# Fitting a nanobody to UPF0342 protein BM613_05245

A lone histidine, flanked by leucines and a methionine, marks the helical site that this nanobody covers on its target, UPF0342 protein BM613_05245.

The target sequence is: MNPYDKAHELVRALRESEEFRAMKKAVEQVGSDEQAKRMILDFHMKQLEFERKRLLGEETSQQDQADLQKLYDVLQLHTAVRDYLRAEYQFGVIVQDIQKIIADALQEVTLDPQ

The starting nanobody is: EVQLVESGGGLVQPGRSLTLSCAASGFIFSLNLMGWYRQAPGKQRELVAAIYSGTTEYADSVKGRFTISRDNAKNSIYLQMNSLRPEDTALYYCAAYQVFSRKFYWGQGTQVTVSS

Computed backbone of the complex, before any changes:
């Protein structure tokens, strides 16, 4: 069994998934819509800041969580942005699951199995 | 895993310019959002500039003076800092968000000191 051949088969399966197709459609729908791109950028910057606080051990407030949720809710009113963020999340789940499968196998051959 | 390495910091006089660089390395991932944060002594880390699919965002305090750019061929972003002021003195961090792995990454930082 050749792992390179199986990697190509994995990519083929990803391309045929509903999540990949939804992500591709969402990218096309955003296209040249600069307002949509800025809204997506703003949302991800808020996520990045929230995650920064969490990773550095800084206290995140209920207000910080509420602000991020409020922004997300407003973004749902813009069809292209809503569809993009939903597709992004759903495809991200698949990518994370595949990465975990690979990571678990790699852990078996590391000197530091943490 | 993605690694972010900043460079280009230093000591400069007020009114001068400086260019920061951040090189990203890694595999399996695409970097959709990259940006610069800074942390001044005794202050919280704050956003300076970000870039996503050609769209940019800036903190109000740096608009018109700083420009973020991206070179996809080199997996790098840059921050051109013009008309530097003493209040721009900070440790500058490169940051990235990998959309599909849903992971956030931070560099080690590069020091910028603006002083006479």
């Amino acid at each position: 069994m050749n792992p390179y051949d199986k990697a190509h088969e994995l990519v083929r399966a990803l391309r045929e998934s509903e999540e990949f197709r939804a992500m591709k459609k969402a990218v096309e729908q955003v296209g040249s819509d600069e307002q949509a791109k800025r809204m997506i950028l703003d949302f991800h910057m808020k996520q990045l800041e929230f995650e920064r606080k969490r990773l550095l051990g800084e206290e995140t407030s209920q207000q910080d969580q509420a602000d991020l949720q409020k922004l997300y809710d407003v973004l749902q009113l813009h069809t292209a942005v809503r569809d993009y963020l939903r597709a992004e999340y759903q495809f991200g789940v698949i990518v994370q699951d595949i990465q975990k499968i690979i990571a678990d196998a790699l852990q078996e051959v590391t000197l530091d199995p943490q | 895993e993605v690694q972010l390495v900043e460079s280009g910091g230093g000591l400069v006089q007020p009114g001068r310019s400086l260019t920061l660089s951040c090189a990203a390395s890694g595999f399996i991932f695409s970097l959709n959002l990259m940006g610069w944060y800074r942390q001044a002594p005794g202050k919280q880390r704050e956003l300076v500039a970000a870039i996503y699919s050609g769209t940019t965002e800036y903190a109000d305090s740096v608009k018109g003076r700083f420009t973020i750019s991206r070179d996809n061929a080199k997996n790098s972003i840059y921050l051109q800092m013009n008309s530097l002021r003493p209040e721009d003195t900070a440790l500058y961090y490169c940051a990235a968000y990998q959309v599909f792995s849903r992971k956030f990454y931070w560099g080690q930082g590069t020091q910028v000191t603006v002083s006479s």

Every structure and outcome here is a prediction, with no binding experiment behind it. Residues are numbered sequentially along each chain, not by an antibody scheme. All swaps are in the binder, and each variant is compared with the baseline, the best design so far.

## 1. Ile28 to Asn and Glu57 to Lys

What happens when Ile28 to Asn in CDR1 joins Glu57 to Lys in CDR2? Predicted affinity holds steady, so the baseline stays. Position 28 has no lasting contact either way. Lys57 trades a salt bridge with target Arg38 for one with Asp42 and loses packing on Leu41 and Met45, changes that may cancel.

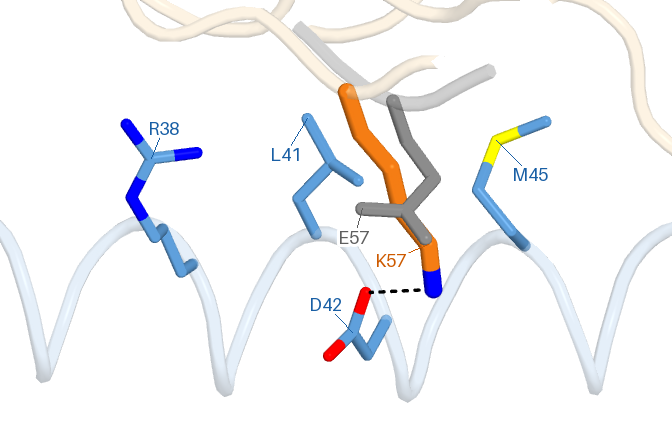
Glu57 to Lys, with the old side chain gray, the new one orange, and target Arg38, Leu41, Asp42 and Met45 blue. Throughout, dashed lines are the polar contacts of just the one model drawn; the discussion ignores those that don't recur across predictions.

## 2. Thr55 to Val

Does Thr55 to Val, which removes a CDR2 hydroxyl, matter? Predicted affinity hardly moves. The hydrogen bond to target Glu34 goes while packing on Lys37, Arg38 and Leu41 remains, so that bond seems dispensable.

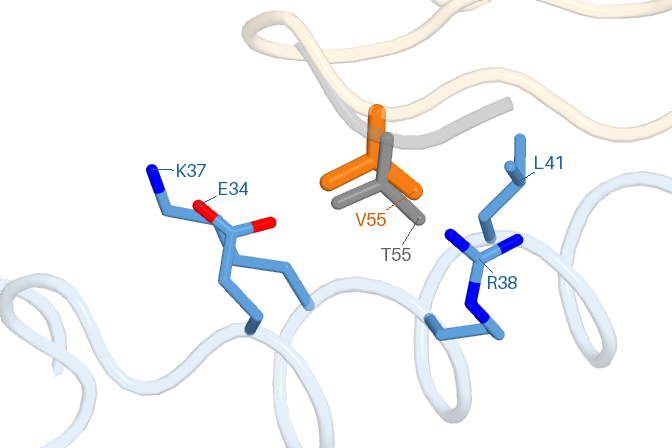
Thr55 to Val, beside target Glu34, Lys37, Arg38 and Leu41.

## 3. Thr55 to Ile

And Thr55 to Ile? Predicted affinity is again level. Like valine, isoleucine rests against target Lys37, Arg38 and Leu41 without bonding to Glu34, and its extra carbon finds no new partner.

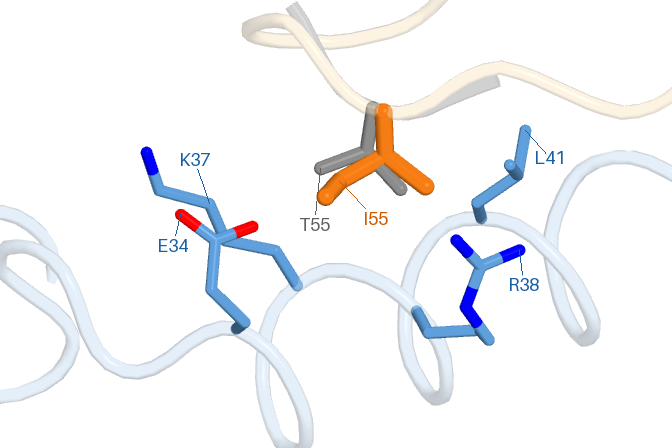
Thr55 to Ile, beside target Glu34, Lys37, Arg38 and Leu41.

## 4. Tyr97 to Phe

What does Tyr97 to Phe do in CDR3? It leaves predicted affinity about the same. The ring shifts from target His44 to Leu48, while binder Tyr52 picks up His44, perhaps compensating.

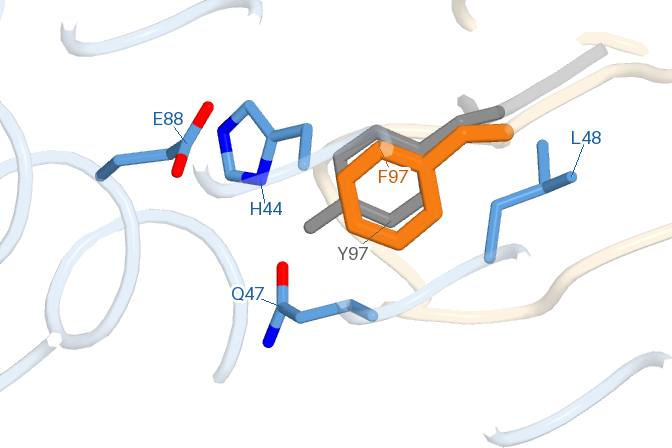
Tyr97 to Phe, with target His44, Gln47, Leu48 and Glu88.

## 5. Arg102 to Tyr

How does CDR3 respond to Arg102 to Tyr? There is no real change in predicted affinity. Tyrosine still meets target Tyr89 but lets go of Gly92 and Gln96, suggesting that arginine's reach and charge are not essential.

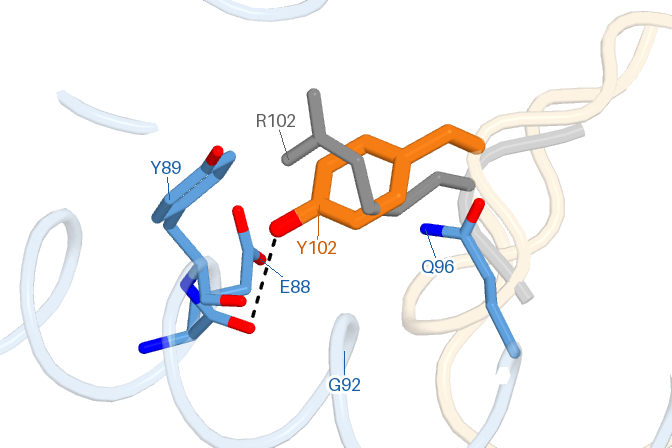
Arg102 to Tyr, with target Tyr89, Gly92 and Gln96.

## 6. Thr55 to Arg

What if Thr55 to Arg puts a positive charge near target Glu34? Predicted affinity falls, and the swap is dropped. Threonine bonds to Glu34 and lies against Lys37, Arg38 and Leu41, but the variant cannot be placed reliably, so its contacts offer no explanation.

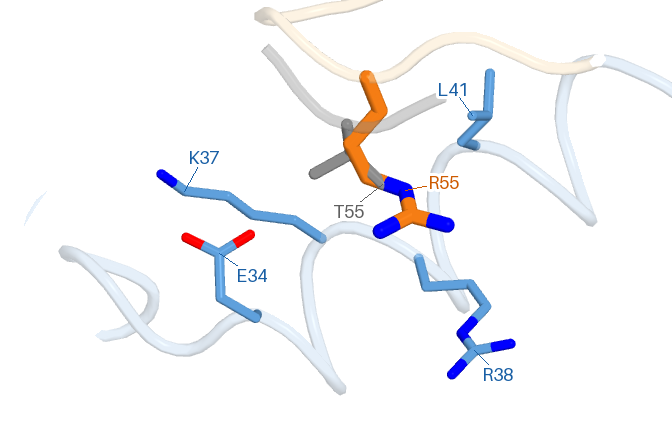
Thr55 to Arg, with target Glu34, Lys37, Arg38 and Leu41.

## 7. Asn32 to Asp

Does the negative charge from Asn32 to Asp in CDR1 register? Predicted affinity stays put. Asparagine only grazes target Tyr84 and aspartate has no stable partner. Elsewhere, a new salt bridge from binder Arg45 to target Glu58 brings no evident benefit.

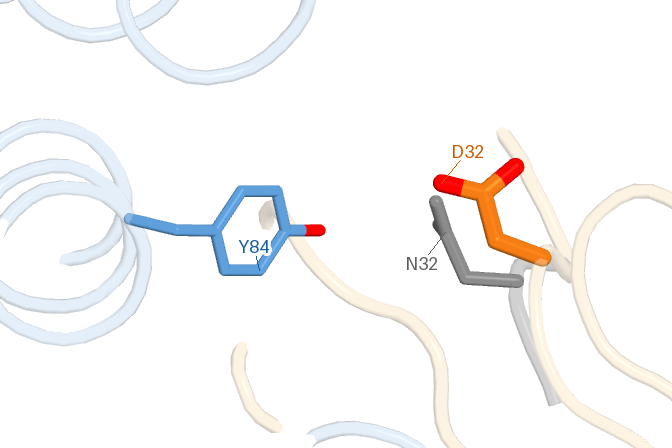
Asn32 to Asp, with target Tyr84.

## 8. Thr56 to Met

What comes of Thr56 to Met in CDR2? The variant roughly matches the baseline in predicted affinity. A backbone hydrogen bond to target Arg38 fades to a glancing touch, apparently at little cost.

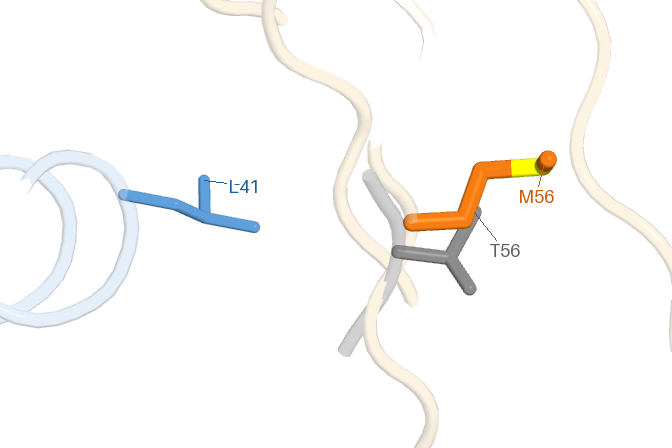
Thr56 to Met, with target Leu41.

## 9. Ser53 to Trp and Tyr97 to Leu

How do Ser53 to Trp in CDR2 and Tyr97 to Leu fare together? Predicted affinity is essentially unchanged. Ser53 brushes target Lys37, whereas tryptophan finds no steady contact. Leu97 moves from target His44 to Leu48, as phenylalanine does, hinting that a nonpolar side chain can serve without a ring.

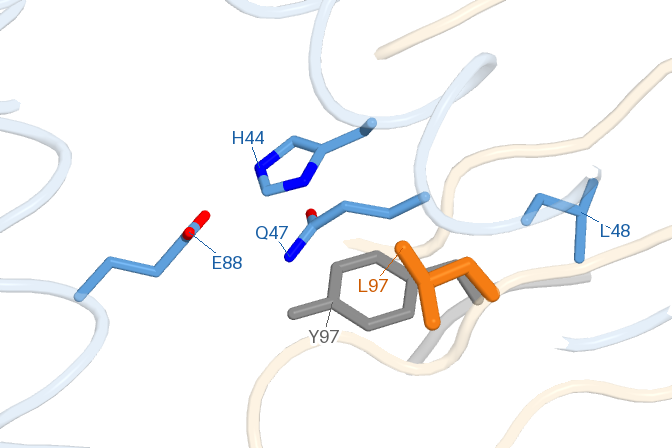
Tyr97 to Leu, with target His44, Gln47, Leu48 and Glu88.

## 10. Leu33 to Met

What about Leu33 to Met, a more flexible side chain in CDR1? Predicted affinity holds. Both residues cover target Leu41, His44 and Met45, which suggests an even hydrophobic exchange.

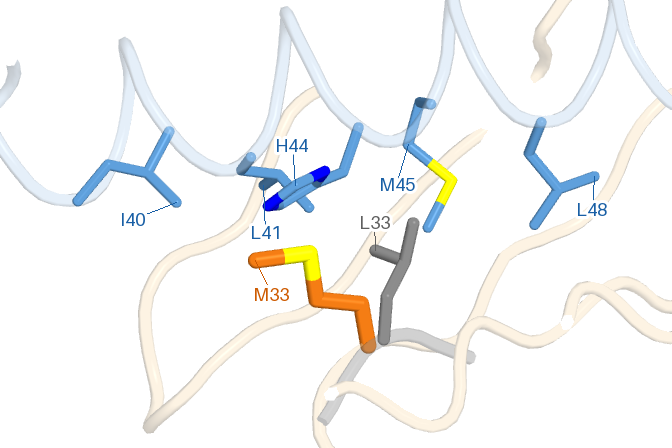
Leu33 to Met, with target Leu41, His44 and Met45.

## 11. Leu33 to Val

And if Leu33 to Val shortens that side chain? Predicted affinity barely shifts, leaving the starting design as the baseline. Valine touches target Leu48 instead of Leu41, His44 and Met45. Binder Tyr52 may make up the difference by reaching target His44 and hydrogen bonding to Glu88.

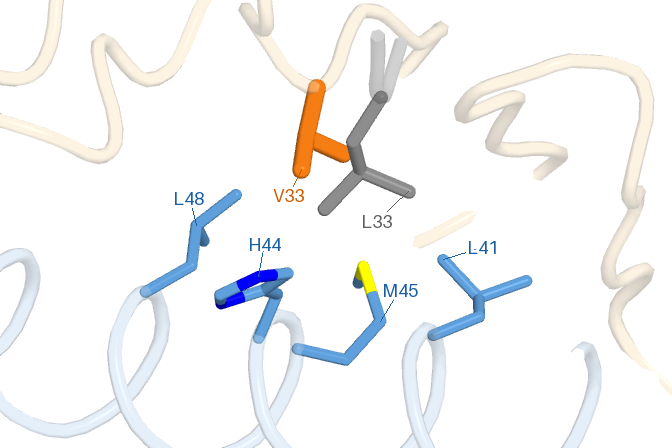
Leu33 to Val, with target Leu41, His44, Met45 and Leu48.

## 12. Phe104 to Ala

What follows when Phe104 to Ala removes a CDR3 ring? Predicted affinity rises, and this variant becomes the baseline. Phenylalanine lies against target Gln47, Leu48 and Glu51, while alanine keeps only Glu51. Binder Tyr97 now reaches target Gln47, binder Tyr52 meets His44 and binder Phe29 meets Val95, though some packing on target Leu41 and Met23 is lost. The smaller residue may let its neighbors settle, but similar shifts occur in neutral variants, so the cause is uncertain.

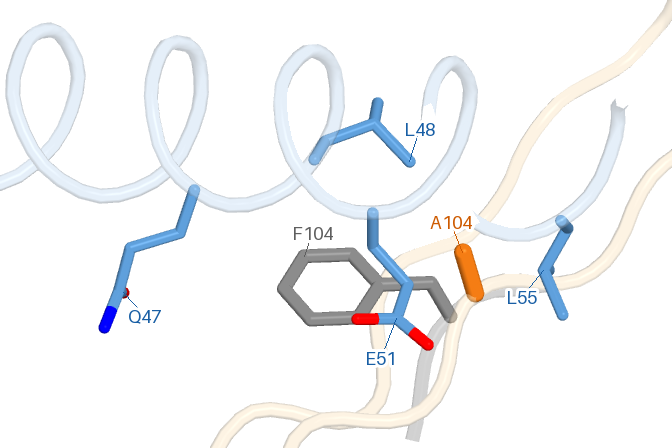
Phe104 to Ala, with target Gln47, Leu48, Glu51 and Leu55.

## 13. Glu57 to Arg

With Ala104 in place, what does Glu57 to Arg do? Predicted affinity stays level, and the swap is not kept. Arginine retains target Leu41, adds Met45 and forms a salt bridge with Asp42. It also sits near target Arg38, so one repulsion probably replaces another.

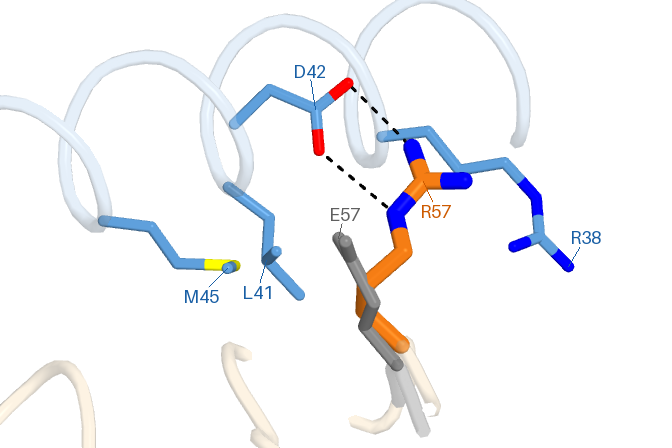
Glu57 to Arg, with target Arg38, Leu41, Asp42 and Met45.

## 14. Tyr52 to Met

How does Tyr52 to Met play out in CDR2? Predicted affinity rises, so Met52 joins Ala104 in the baseline. Methionine keeps target Ile40 and Leu41 but gives up His44 and the hydrogen bond to Tyr84. A flexible nonpolar chain may fit this patch better than a rigid ring. Binder Thr55, Ala95 and Phe100 also regain target Glu34, Leu48 and Met23, respectively.

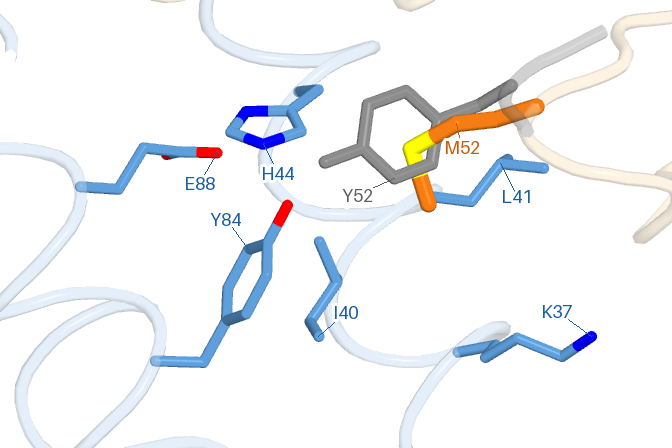
Tyr52 to Met, with target Ile40, Leu41, His44 and Tyr84.

## 15. Leu33 to Met and Thr55 to Leu

What results from pairing Leu33 to Met with Thr55 to Leu? Predicted affinity falls, and neither is kept. Met33 adds target Leu48, Leu55 gains target Leu41 but loses the Glu34 bond, and binder Tyr37 parts from target Glu49. Since Met33 alone is neutral on an earlier baseline, leucine's shape is a suspect, but this variant cannot separate the swaps.

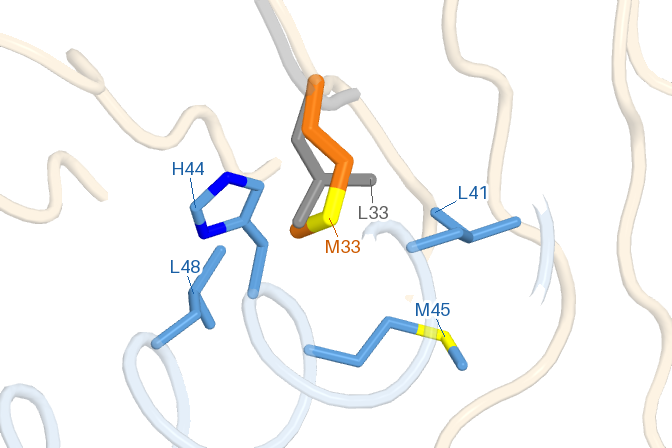
Leu33 to Met, with target Leu41, His44, Met45 and Leu48.

## 16. Tyr97 to His

Where does Tyr97 to His lead? Predicted affinity falls sharply, so tyrosine stays. Histidine keeps target Gln47 and hydrogen bonds to His44, but leaves Leu48, and the binder's bonds to target Glu34 and Glu49 vanish too. A new polar bond seems a poor substitute for nonpolar coverage here.

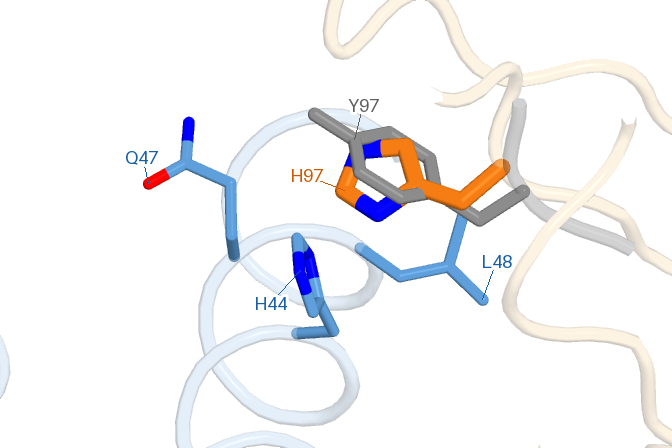
Tyr97 to His, with target His44, Gln47 and Leu48.

## 17. Tyr97 to Trp and Ser101 to Gln

What do Tyr97 to Trp and Ser101 to Gln bring to CDR3? Predicted affinity rises, and both enter the baseline. Tryptophan's broad ring spans target His44 as well as Gln47 and Leu48. Gln101 rests against target Gln99, which serine only skims. Either swap, or both, could be responsible.

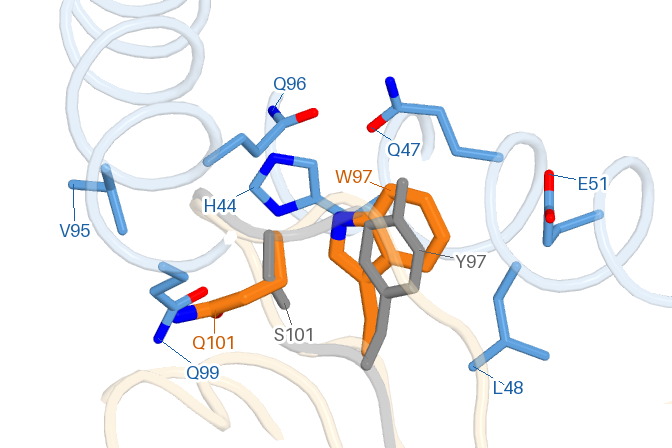
Tyr97 to Trp and Ser101 to Gln, with target His44, Gln47, Leu48 and Gln99.

## 18. Phe100 to Gly

What is the effect of Phe100 to Gly, in the same loop? Predicted affinity falls steeply, and the baseline stands. Phenylalanine nestles among target Met23, Glu88, Phe91, Gly92 and Val95, with its backbone bonded to Gln96. Glycine merely brushes target Tyr89, Gly92 and Val93, probably leaving a largely hydrophobic pocket empty and loosening the loop.

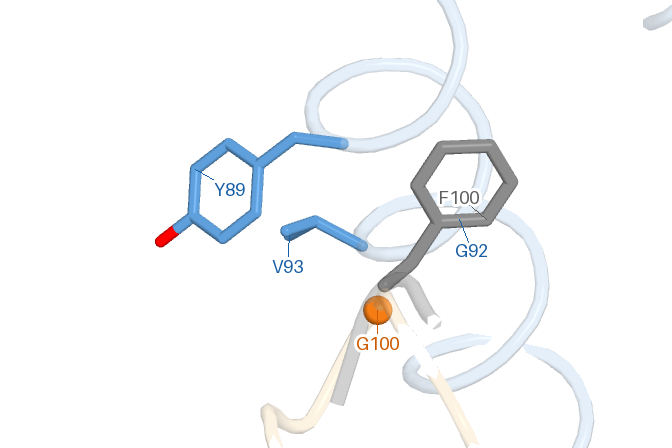
Phe100 to Gly, with the old binder laid onto the new pose beside target Tyr89, Gly92 and Val93.

## 19. Thr55 to Arg

How does Thr55 to Arg fare on the current baseline? Predicted affinity falls, so threonine remains. Arginine forms a salt bridge with target Glu34 and touches Lys37, but leaves Arg38 and Leu41, while binder Thr56 loses its backbone bond to Arg38. The long side chain seems to disturb more than its charge repays.

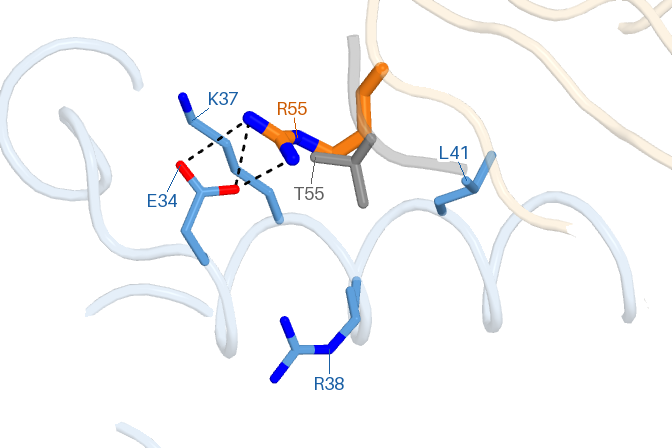
Thr55 to Arg, beside target Glu34, Lys37, Arg38 and Leu41.

## The resulting design

The best design combines Tyr52 to Met, Tyr97 to Trp, Ser101 to Gln and Phe104 to Ala. Its modelled interface is confident, and its predicted affinity is far above that of the start.

Its sequence is: EVQLVESGGGLVQPGRSLTLSCAASGFIFSLNLMGWYRQAPGKQRELVAAIMSGTTEYADSVKGRFTISRDNAKNSIYLQMNSLRPEDTALYYCAAWQVFQRKAYWGQGTQVTVSS

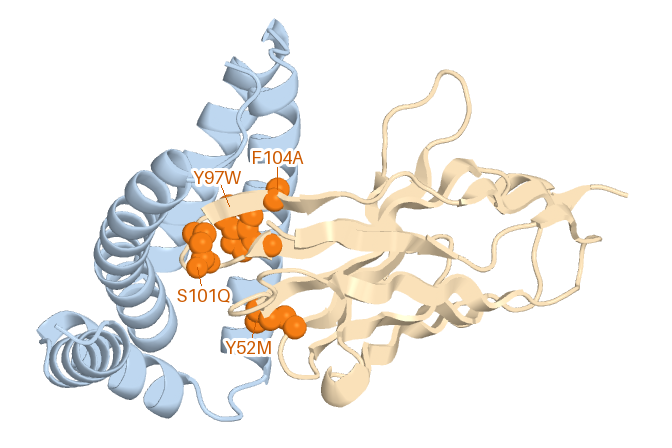
The final complex, with the target pale blue, the binder pale orange and the side chains that differ from the start as orange spheres.

## What this target wants

The predictions favor nonpolar coverage of the target helix bearing Leu41, His44, Met45 and Leu48. Binder Leu33, a flexible Met52 and a broad Trp97 supply it, supported by framework Tyr37, Leu47 and Trp106. The gain with Trp97 is seen only alongside Gln101, which reaches target Gln99. The ring of binder Phe100 anchors a second patch around target Met23, Phe91 and Val95.

Elsewhere on the binder, they favor small alanine over phenylalanine at 104, and a compact, beta-branched residue at 55, where threonine, valine and isoleucine perform alike. Either charge is tolerated at 57, probably because target Arg38 and Asp42 are both close. The swaps to avoid, by these predictions, are glycine at 100, histidine at 97, arginine at 55, and Met33 paired with Leu55. On this surface, a new hydrogen bond or salt bridge is not expected to pay for lost hydrophobic packing by itself.